The target is a bacterial 2-deoxy-D-gluconate 3-dehydrogenase, represented by a sequence that may cover only part of the enzyme.

Target: MPSYTASKHGVAGLTKILANEWAPHAITINAVAPGYIATANTQALRDDPERSGAILDRIPAGRWGAPEDIGGTVAFLCSPAATYLTGAVINVDGGWMAR

Starting binder: SYEELYDDFRTALRLMIDDLLETGLEAIVLRIANLNGNPELIRRLADAFLEVIREYSDQVVASMRIDDNRVVFFIERRPPQ

Modelled complex:
């Protein structure tokens, strides 16, 4: 996944630049980078046993993510607990990028 | 100035979407919090987002969720036929 990894680094750099520019204005900017999530957009992929199995074998958590896995992280970022957090890219991917 | 900040936001967003389209990244979620309390800042960011997304309407699916002090931008690669 070199292209995927390179894209994550590009988004990370752009997120940091925006966060630095907006921080003096009391605006925080963070990104969430989802992994393989069970959505309508991935239904065809999940219904293909060979492709789905290959993906699952590579996810350390051993399962597809659910939309609520993304939603929870977004809710945290919107909460008072996250007011000093800016410029972060948070992988919500069951460990995919940590491999 | 604020106008330069919104210009930089549009430019960064275009580059992020270009990266998404070129590399196979499935989605980007941006979460922006306004701790300043000025709702105009969030409104202007939302307007800038919509302007950029119109440029990519055939290539991405996008949405946003806005409340009093924050906006979340969702950008996904449009599914292939």
């Amino acid at each position: 996944m070199p292209s995927y990894t390179a894209s994550k680094h590009g988004v990370a750099g752009l997120t940091k630049i925006l966060a630095n520019e907006w921080a003096p204005h009391a605006i925080t900017i963070n990104a969430v980078a989802p992994g393989y999530i069970a959505t309508a957009n991935t239904q065809a992929l999940r219904d293909d046993p060979e492709r789905s199995g290959a993906i699952l074998d590579r996810i350390p958590a051993g399962r597809w993510g659910a939309p609520e896995d993304i939603g929870g992280t977004v809710a945290f970022l919107c909460s008072p607990a996250a007011t000093y957090l800016t410029g972060a890219v948070i992988n919500v991917d069951g460990g995919w990028m940590a491999r | 100035s604020y106008e330069e900040l919104y210009d930089d936001f549009r430019t960064a967003l275009r580059l992020m979407i270009d990266d998404l389209l070129e590399t196979g990244l499935e989605a980007i979620v941006l979460r922006i919090a306004n701790l300043n309390g000025n709702p105009e800042l969030i409104r202007r960011l939302a307007d800038a987002f919509l302007e950029v997304i119109r440029e990519y309407s055939d290539q991405v699916v996008a949405s946003m969720r806005i409340d009093d002090n924050r906006v979340v931008f969702f950008i996904e690669r449009r599914p292939p036929q």

The site combines a helical face (target Val11, Leu14, Leu18, Glu21 and Trp22), a strand running from Thr28 to Pro34, and a second helical patch around Val74 and Cys78. The binder, an 81-residue miniprotein, lays its first helix against the helical face and pairs its first strand with the target's strand. All structures and binding outcomes here are computed, and none is measured. Each design is made from, and compared with, the best so far, called the parent.

## Design 1: L5R

As a result of L5R, predicted affinity decreases. In the binder's first helix, Leu5 rests against target Glu21, Trp22 and His25. Arginine adds a hydrogen bond to His25 but leaves Glu21, despite their opposite charges. A compact hydrophobic side chain seems to suit this spot better.

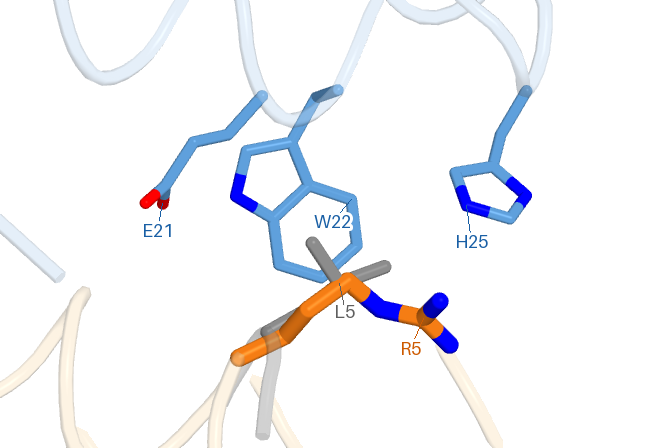
L5R, with the old side chain in gray, the new one in orange, and target Glu21, Trp22 and His25 in blue. These views use one predicted model apiece and draw its polar contacts as dashes; some don't hold up in repeat predictions, and the text doesn't count them.

## Design 2: L5R, L25E, L35Y, L45Y

Computed against the parent, these four mutations are strongly negative for binding. No reliable pose emerges. Besides Leu5, they replace binder Leu25 (against target Tyr4 and Ser7), Leu35 (against Ala26 and Thr83) and Leu45 (against Trp22). Changing so much hydrophobic surface may be too disruptive, but the cost cannot be divided among them.

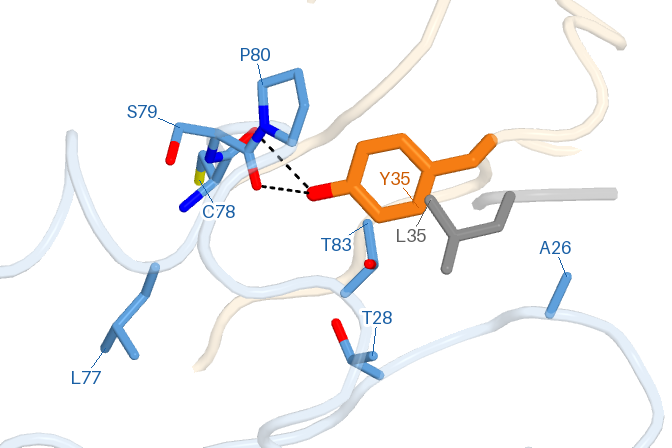
L35Y with target residues including Ala26, Thr28 and Thr83.

## Design 3: T23W

The T23W variant's predicted affinity is lower than the parent's. Thr23, in a binder loop, touches target Ser3 and Ser7 and hydrogen-bonds to the latter. Tryptophan touches both serines without that bond, so its bulk is probably a poor exchange for a hydroxyl on this polar patch.

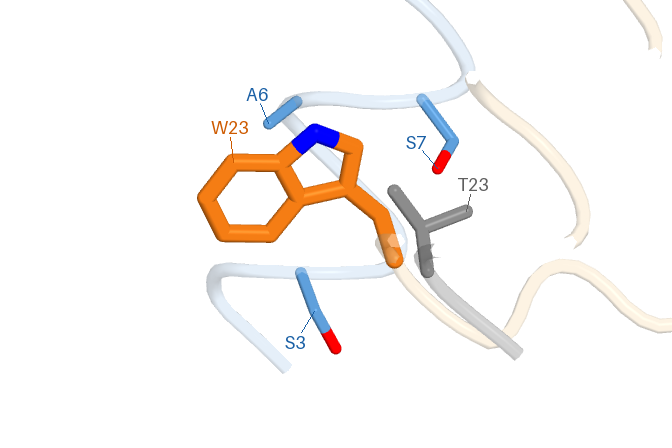
T23W with target Ser3, Ala6 and Ser7.

## Design 4: Y2N, I32S

The Y2N, I32S variant loses affinity in the model. Binder Tyr2 stacks against and hydrogen-bonds to target His25, which asparagine scarcely reaches. On the binder's first strand, Ile32 meets target Ile29, while serine only brushes the area. Either loss could account for the decline.

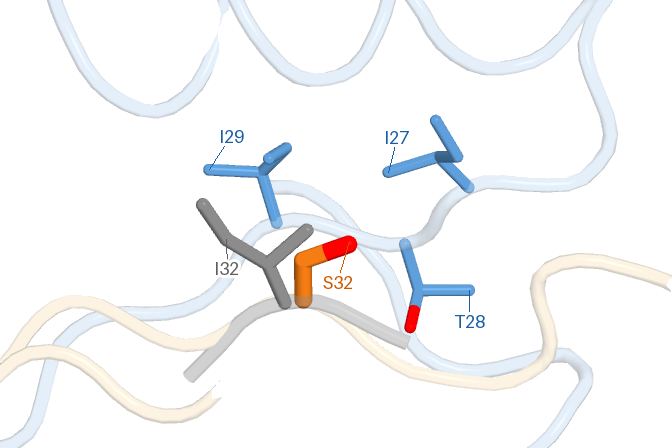
I32S with target Ile27, Thr28 and Ile29.

## Design 5: G24E, V29I

With G24E and V29I, predicted affinity increases, and this design becomes the parent. Binder residue 29 keeps its backbone hydrogen bond to target Val32, and isoleucine's extra carbon brings side-chain contact with Val32 and Pro34. The binder's new loop residue, Glu24, only grazes target Trp96. Better hydrophobic filling is the likelier explanation, although the mutations are not tested separately.

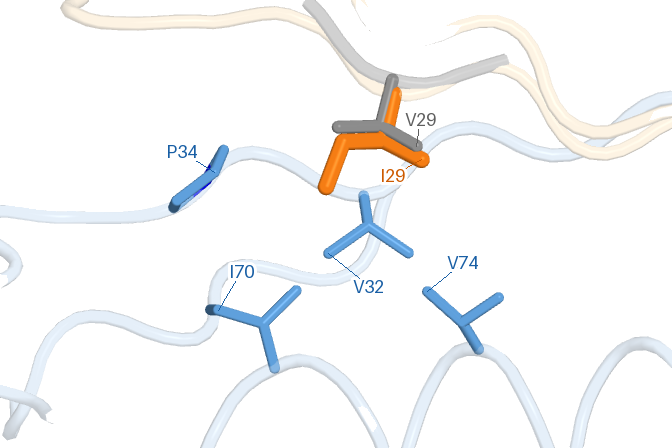
V29I with target Val32, Pro34, Ile70 and Val74.

## Design 6: I28S

Computed against the parent, I28S is strongly negative for binding. Ile28, on the binder's first strand, lies against target Val11. Serine gives up that contact and the pose shifts, pulling binder Met16, Ile29 and Leu30 off target Thr15, Pro34 and Ala31, respectively. The isoleucine appears to be a hydrophobic anchor that positions its neighbors.

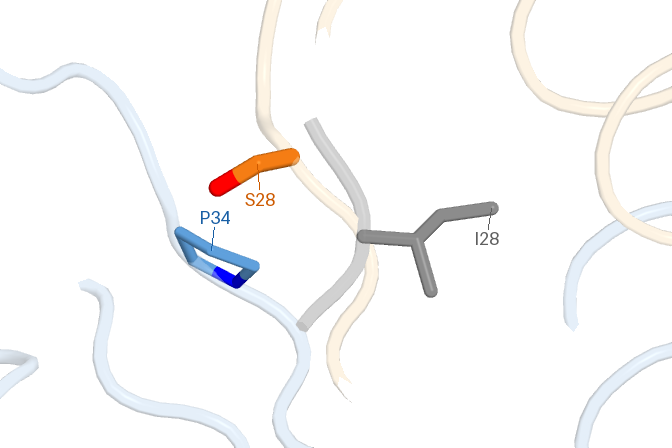
I28S near target Pro34, with the old binder laid onto the new pose.

## Design 7: A33G

The A33G variant's predicted affinity is about the same as the parent's, and the parent stays. Binder residue 33 hydrogen-bonds to target Thr28 through its backbone, which glycine does equally well. Elsewhere, binder Leu35 lets go of target Ala26 and Thr83 while the first strand gains contacts. The methyl group seems dispensable.

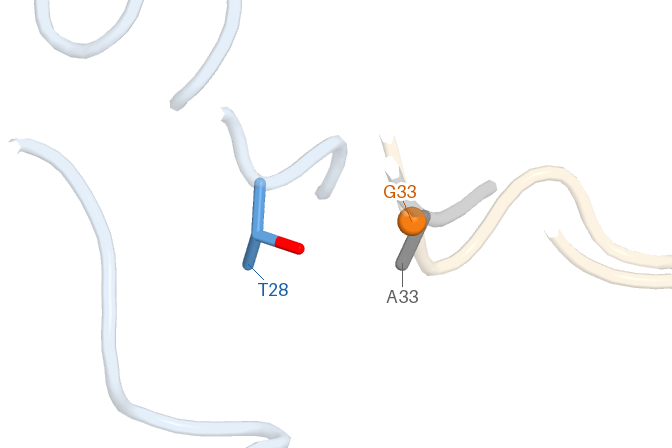
A33G with target Thr28.

## Design 8: Y6E, A33V

The Y6E, A33V variant loses predicted affinity. Binder Tyr6 leans on target Trp22, whereas glutamate finds no stable partner. Along the same helix, Tyr2 loses target His25 and Phe9 loses target Leu18. Valine preserves the backbone bond to target Thr28, so suspicion falls mainly on the missing aromatic ring, though neither mutation is isolated.

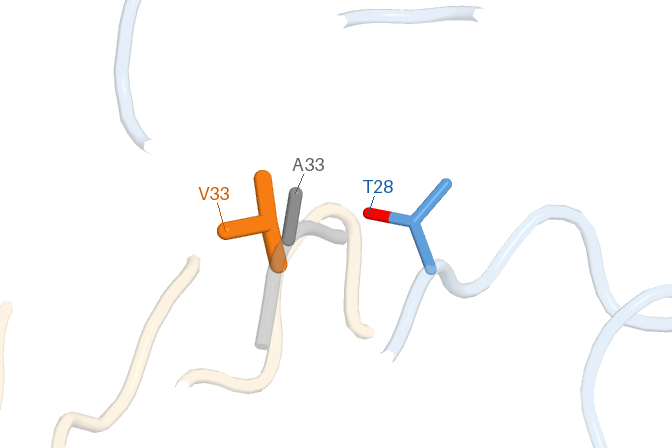
A33V with target Thr28.

## Design 9: I29M

As a result of I29M, modelled affinity drops sharply. The binder no longer takes a dependable pose. Its Ile29 both pairs with target Val32 and fits against Val32 and Pro34. Methionine is also hydrophobic, but it is longer, more flexible and lacks the β-branch that favors strands, which suggests that shape matters here.

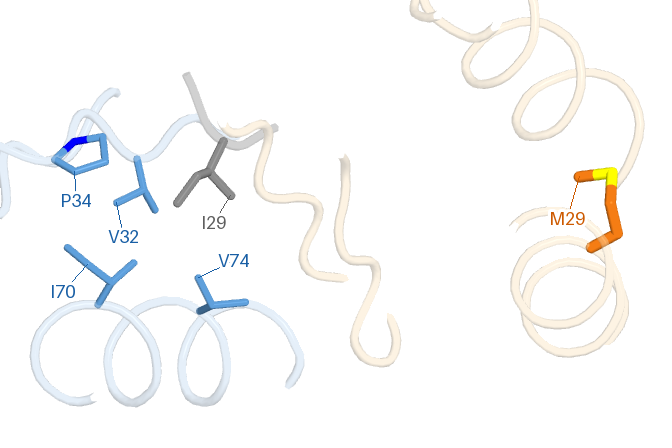
I29M laid onto the parent's pose, with target Val32, Pro34, Ile70 and Val74.

## Design 10: L15K, E24A, E26K, L41D

Computed against the parent, this set is strongly negative for binding, and the model cannot place the binder with confidence. Binder Glu24 and Glu26 have only glancing contacts, but Leu15 and Leu41 cover target Leu14 and Ile27. Putting charges against those hydrophobic residues is a plausible, unproven cause.

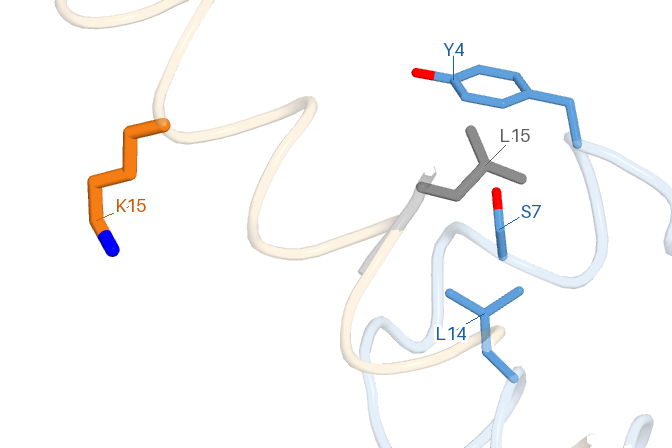
L15K laid onto the parent's pose, with target Tyr4, Ser7 and Leu14.

## Design 11: D8R, I29V

The D8R, I29V variant's predicted affinity is lower than the parent's. Binder Asp8 sits near the like-charged target Glu21, and arginine turns this into a salt bridge while also reaching target Tyr4. Meanwhile, valine at binder position 29 keeps the backbone bond but loses side-chain contact with target Val32 and Pro34. The lost packing may outweigh the better electrostatics; the worth of D8R alone remains unknown.

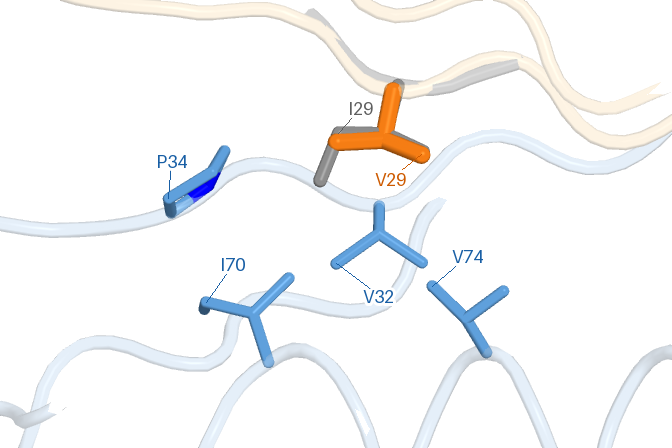
I29V with target Val32, Pro34, Ile70 and Val74.

## Design 12: Y6F, E24R, L30K, A33V

This variant loses much of its predicted affinity. With no credible pose, only the old contacts offer clues. Binder Leu30 lies against target Ala31 in the paired strands, where a lysine charge may be hard to accommodate. The changes beside target Trp22 (Y6F), Trp96 (E24R) and Thr28 (A33V) could also contribute.

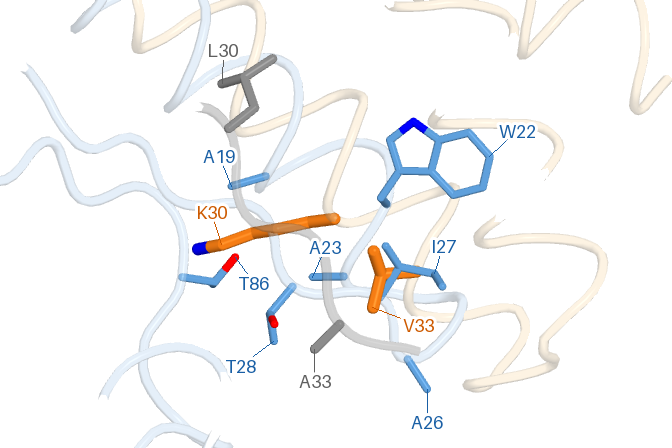
A33V and L30K laid onto the parent's pose, with target residues including Trp22, Ile27 and Thr28.

## Design 13: E26F, A33F

With E26F and A33F, predicted affinity decreases. Binder Phe26 finds target Val11 and Ala33, where glutamate merely skims Tyr36. Binder Phe33 reaches target Thr83 but forfeits the backbone bond to Thr28, and binder Ile29 slips off target Pro34. The added hydrophobic contact apparently fails to repay the disturbed strand pairing.

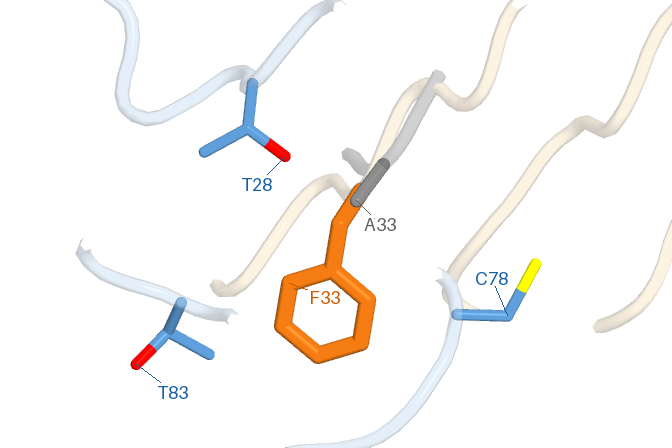
A33F with target Thr28, Cys78 and Thr83.

## Design 14: F9I

Computed against the parent, F9I is negative for binding. Like Phe9, the binder's new isoleucine touches target Leu18, and it adds Trp22. Binder Leu35 leaves target Ala26 and Thr83, but that also happens without penalty in design 7. The contacts therefore explain little; a β-branched residue may simply sit poorly in this helix.

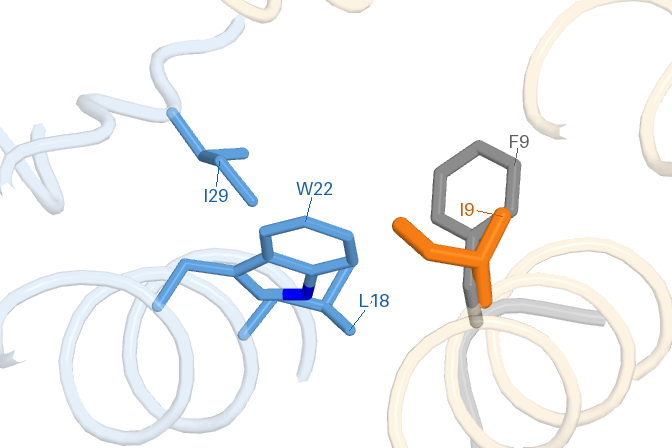
F9I with target Leu18, Trp22 and Ile29.

## Design 15: Y6F, L15I, L25I, I29V

This variant's predicted affinity is far below the parent's, conservative as the mutations look. Binder Phe6 and Ile15 retain target Trp22 and Leu14, and residue 25 remains peripheral. However, binder Val29 no longer reaches target Pro34, and hydrogen bonds from binder Tyr2 to target His25 and binder Leu35 to target Ala26 disappear. Small misfits may be adding up.

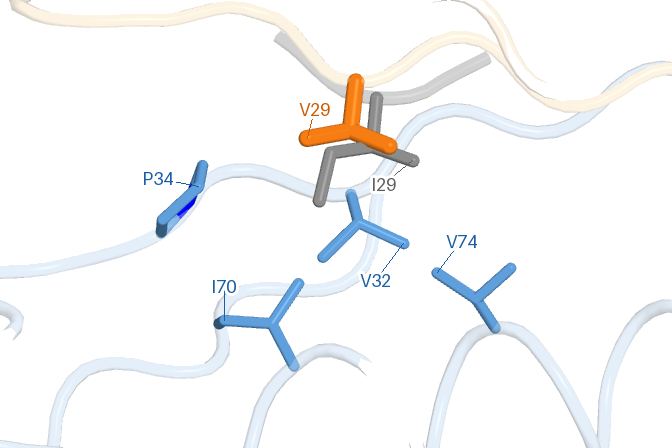
I29V with target Val32, Pro34, Ile70 and Val74.

## Design 16: M16L, I29R, L35H, P79M

This variant loses a great deal of predicted affinity, and its pose is unresolved. The mutations alter binder contacts with target Leu14 and Thr15 (Met16), Val32 and Pro34 (Ile29), Ala26 and Thr83 (Leu35), and Asn41 (Pro79). Given design 9, I29R is the leading suspect, but it is not isolated.

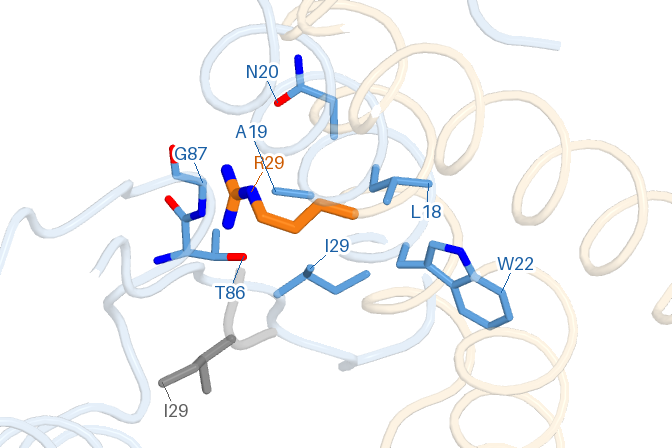
I29R laid onto the parent's pose, with target residues including Leu18, Trp22 and Ile29.

## Design 17: L25R

As a result of L25R, predicted affinity increases greatly, making this the new parent. In the previous parent, binder Leu25 hardly reaches target Val11 and Ala33. Arginine settles against Val11, perhaps using its long aliphatic stem while its charge stays solvated; no salt bridge appears. The binder's first strand also gains contacts as Leu35 lets go, but the same shift brings no benefit in design 7, which points to the arginine itself.

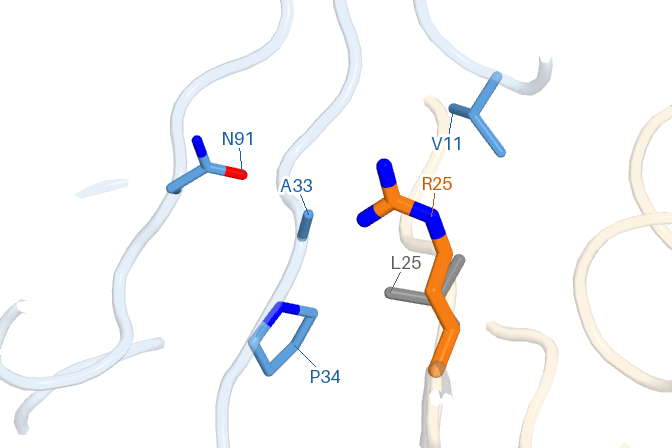
L25R with target Val11, Ala33, Pro34 and Asn91.

## Design 18: L5Q, I29R

Computed against the parent, L5Q with I29R is strongly negative for binding. No convincing pose remains. Binder Ile29 now nestles among target Val32, Pro34 and Val74, an unpromising place for a charge, and glutamine makes the binder's contact with target Trp22 more polar. Both positions have already proved sensitive to single mutations, so both may contribute.

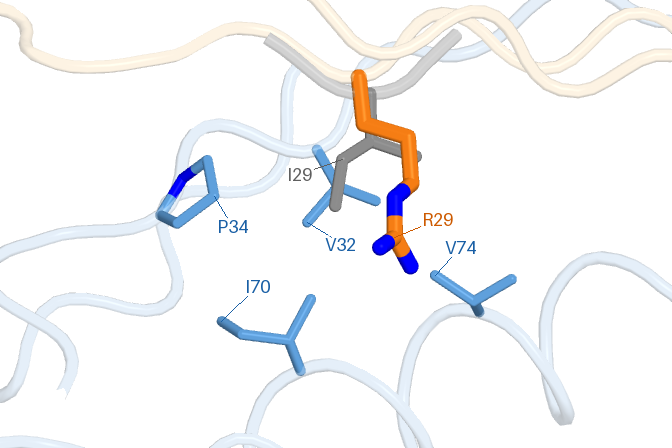
I29R with target Val32, Pro34, Ile70 and Val74.

## Design 19: F9L, A33G, V61E, R70Q

This variant's predicted affinity is higher than the parent's, and all four mutations are kept. Binder Leu9 holds target Leu18 and, unlike isoleucine, suits a helix well. Binder Gly33 keeps the backbone bond to target Thr28. On the binder's other strands, Glu61 just reaches target Asn41, and Gln70 stays against target Cys78 without arginine's hydrogen bond. Binder Ile29 loses target Pro34. These contacts do not explain the gain, and no single mutation can be credited.

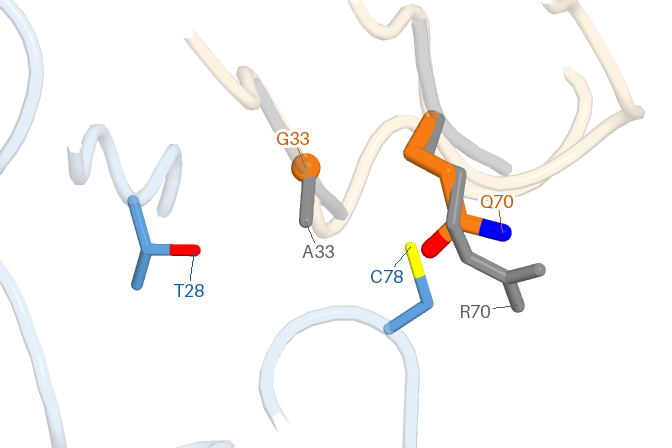
A33G and R70Q with target Thr28 and Cys78.

## The resulting binder

Design 19 is the best overall, carrying F9L, G24E, L25R, V29I, A33G, V61E and R70Q. Its interface is modelled with confidence, and it is predicted to bind far better than the starting design.

Final binder: SYEELYDDLRTALRLMIDDLLETEREAIILRIGNLNGNPELIRRLADAFLEVIREYSDQVEASMRIDDNQVVFFIERRPPQ

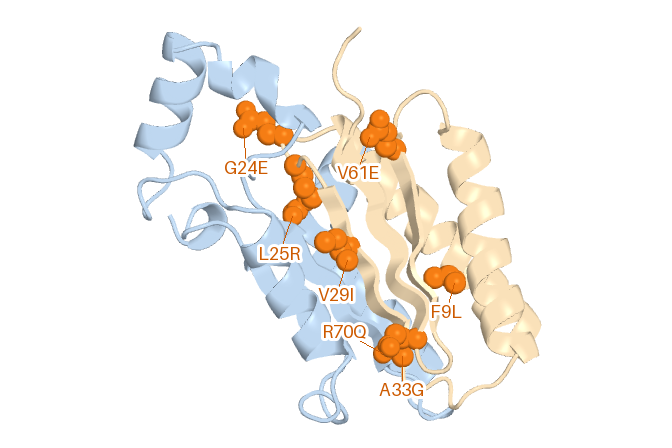
The final complex, with the target in pale blue, the binder in pale orange, and side chains that differ from the start as orange spheres.

## What the target wants

The predictions favor a binder strand paired with the target's through backbone bonds from binder positions 29, 31 and 33 to target Val32, Asn30 and Thr28. Its side chains should include a hydrophobic anchor at 28 for target Val11, isoleucine at 29 for target Val32 and Val74, and probably hydrophobic residues at 30 and 32. Alanine or glycine suffices at 33, while Arg31 also bonds to target Thr28 and Leu77. In the preceding loop, arginine at 25 gives the clearest single predicted gain.

On the binder's first helix, the models favor Tyr2, Leu5 and Tyr6 around target Trp22 and His25, leucine or phenylalanine at 9 against target Leu18, and hydrophobic residues at 15 and 16 against target Leu14.

They disfavor serine at binder position 28, methionine at 29, arginine at 5, isoleucine at 9 and tryptophan at 23. Less certainly, because the evidence comes from combined mutations, they argue against bulk at 33 and against charges at the hydrophobic contacts of positions 6, 15, 29, 30 and 41.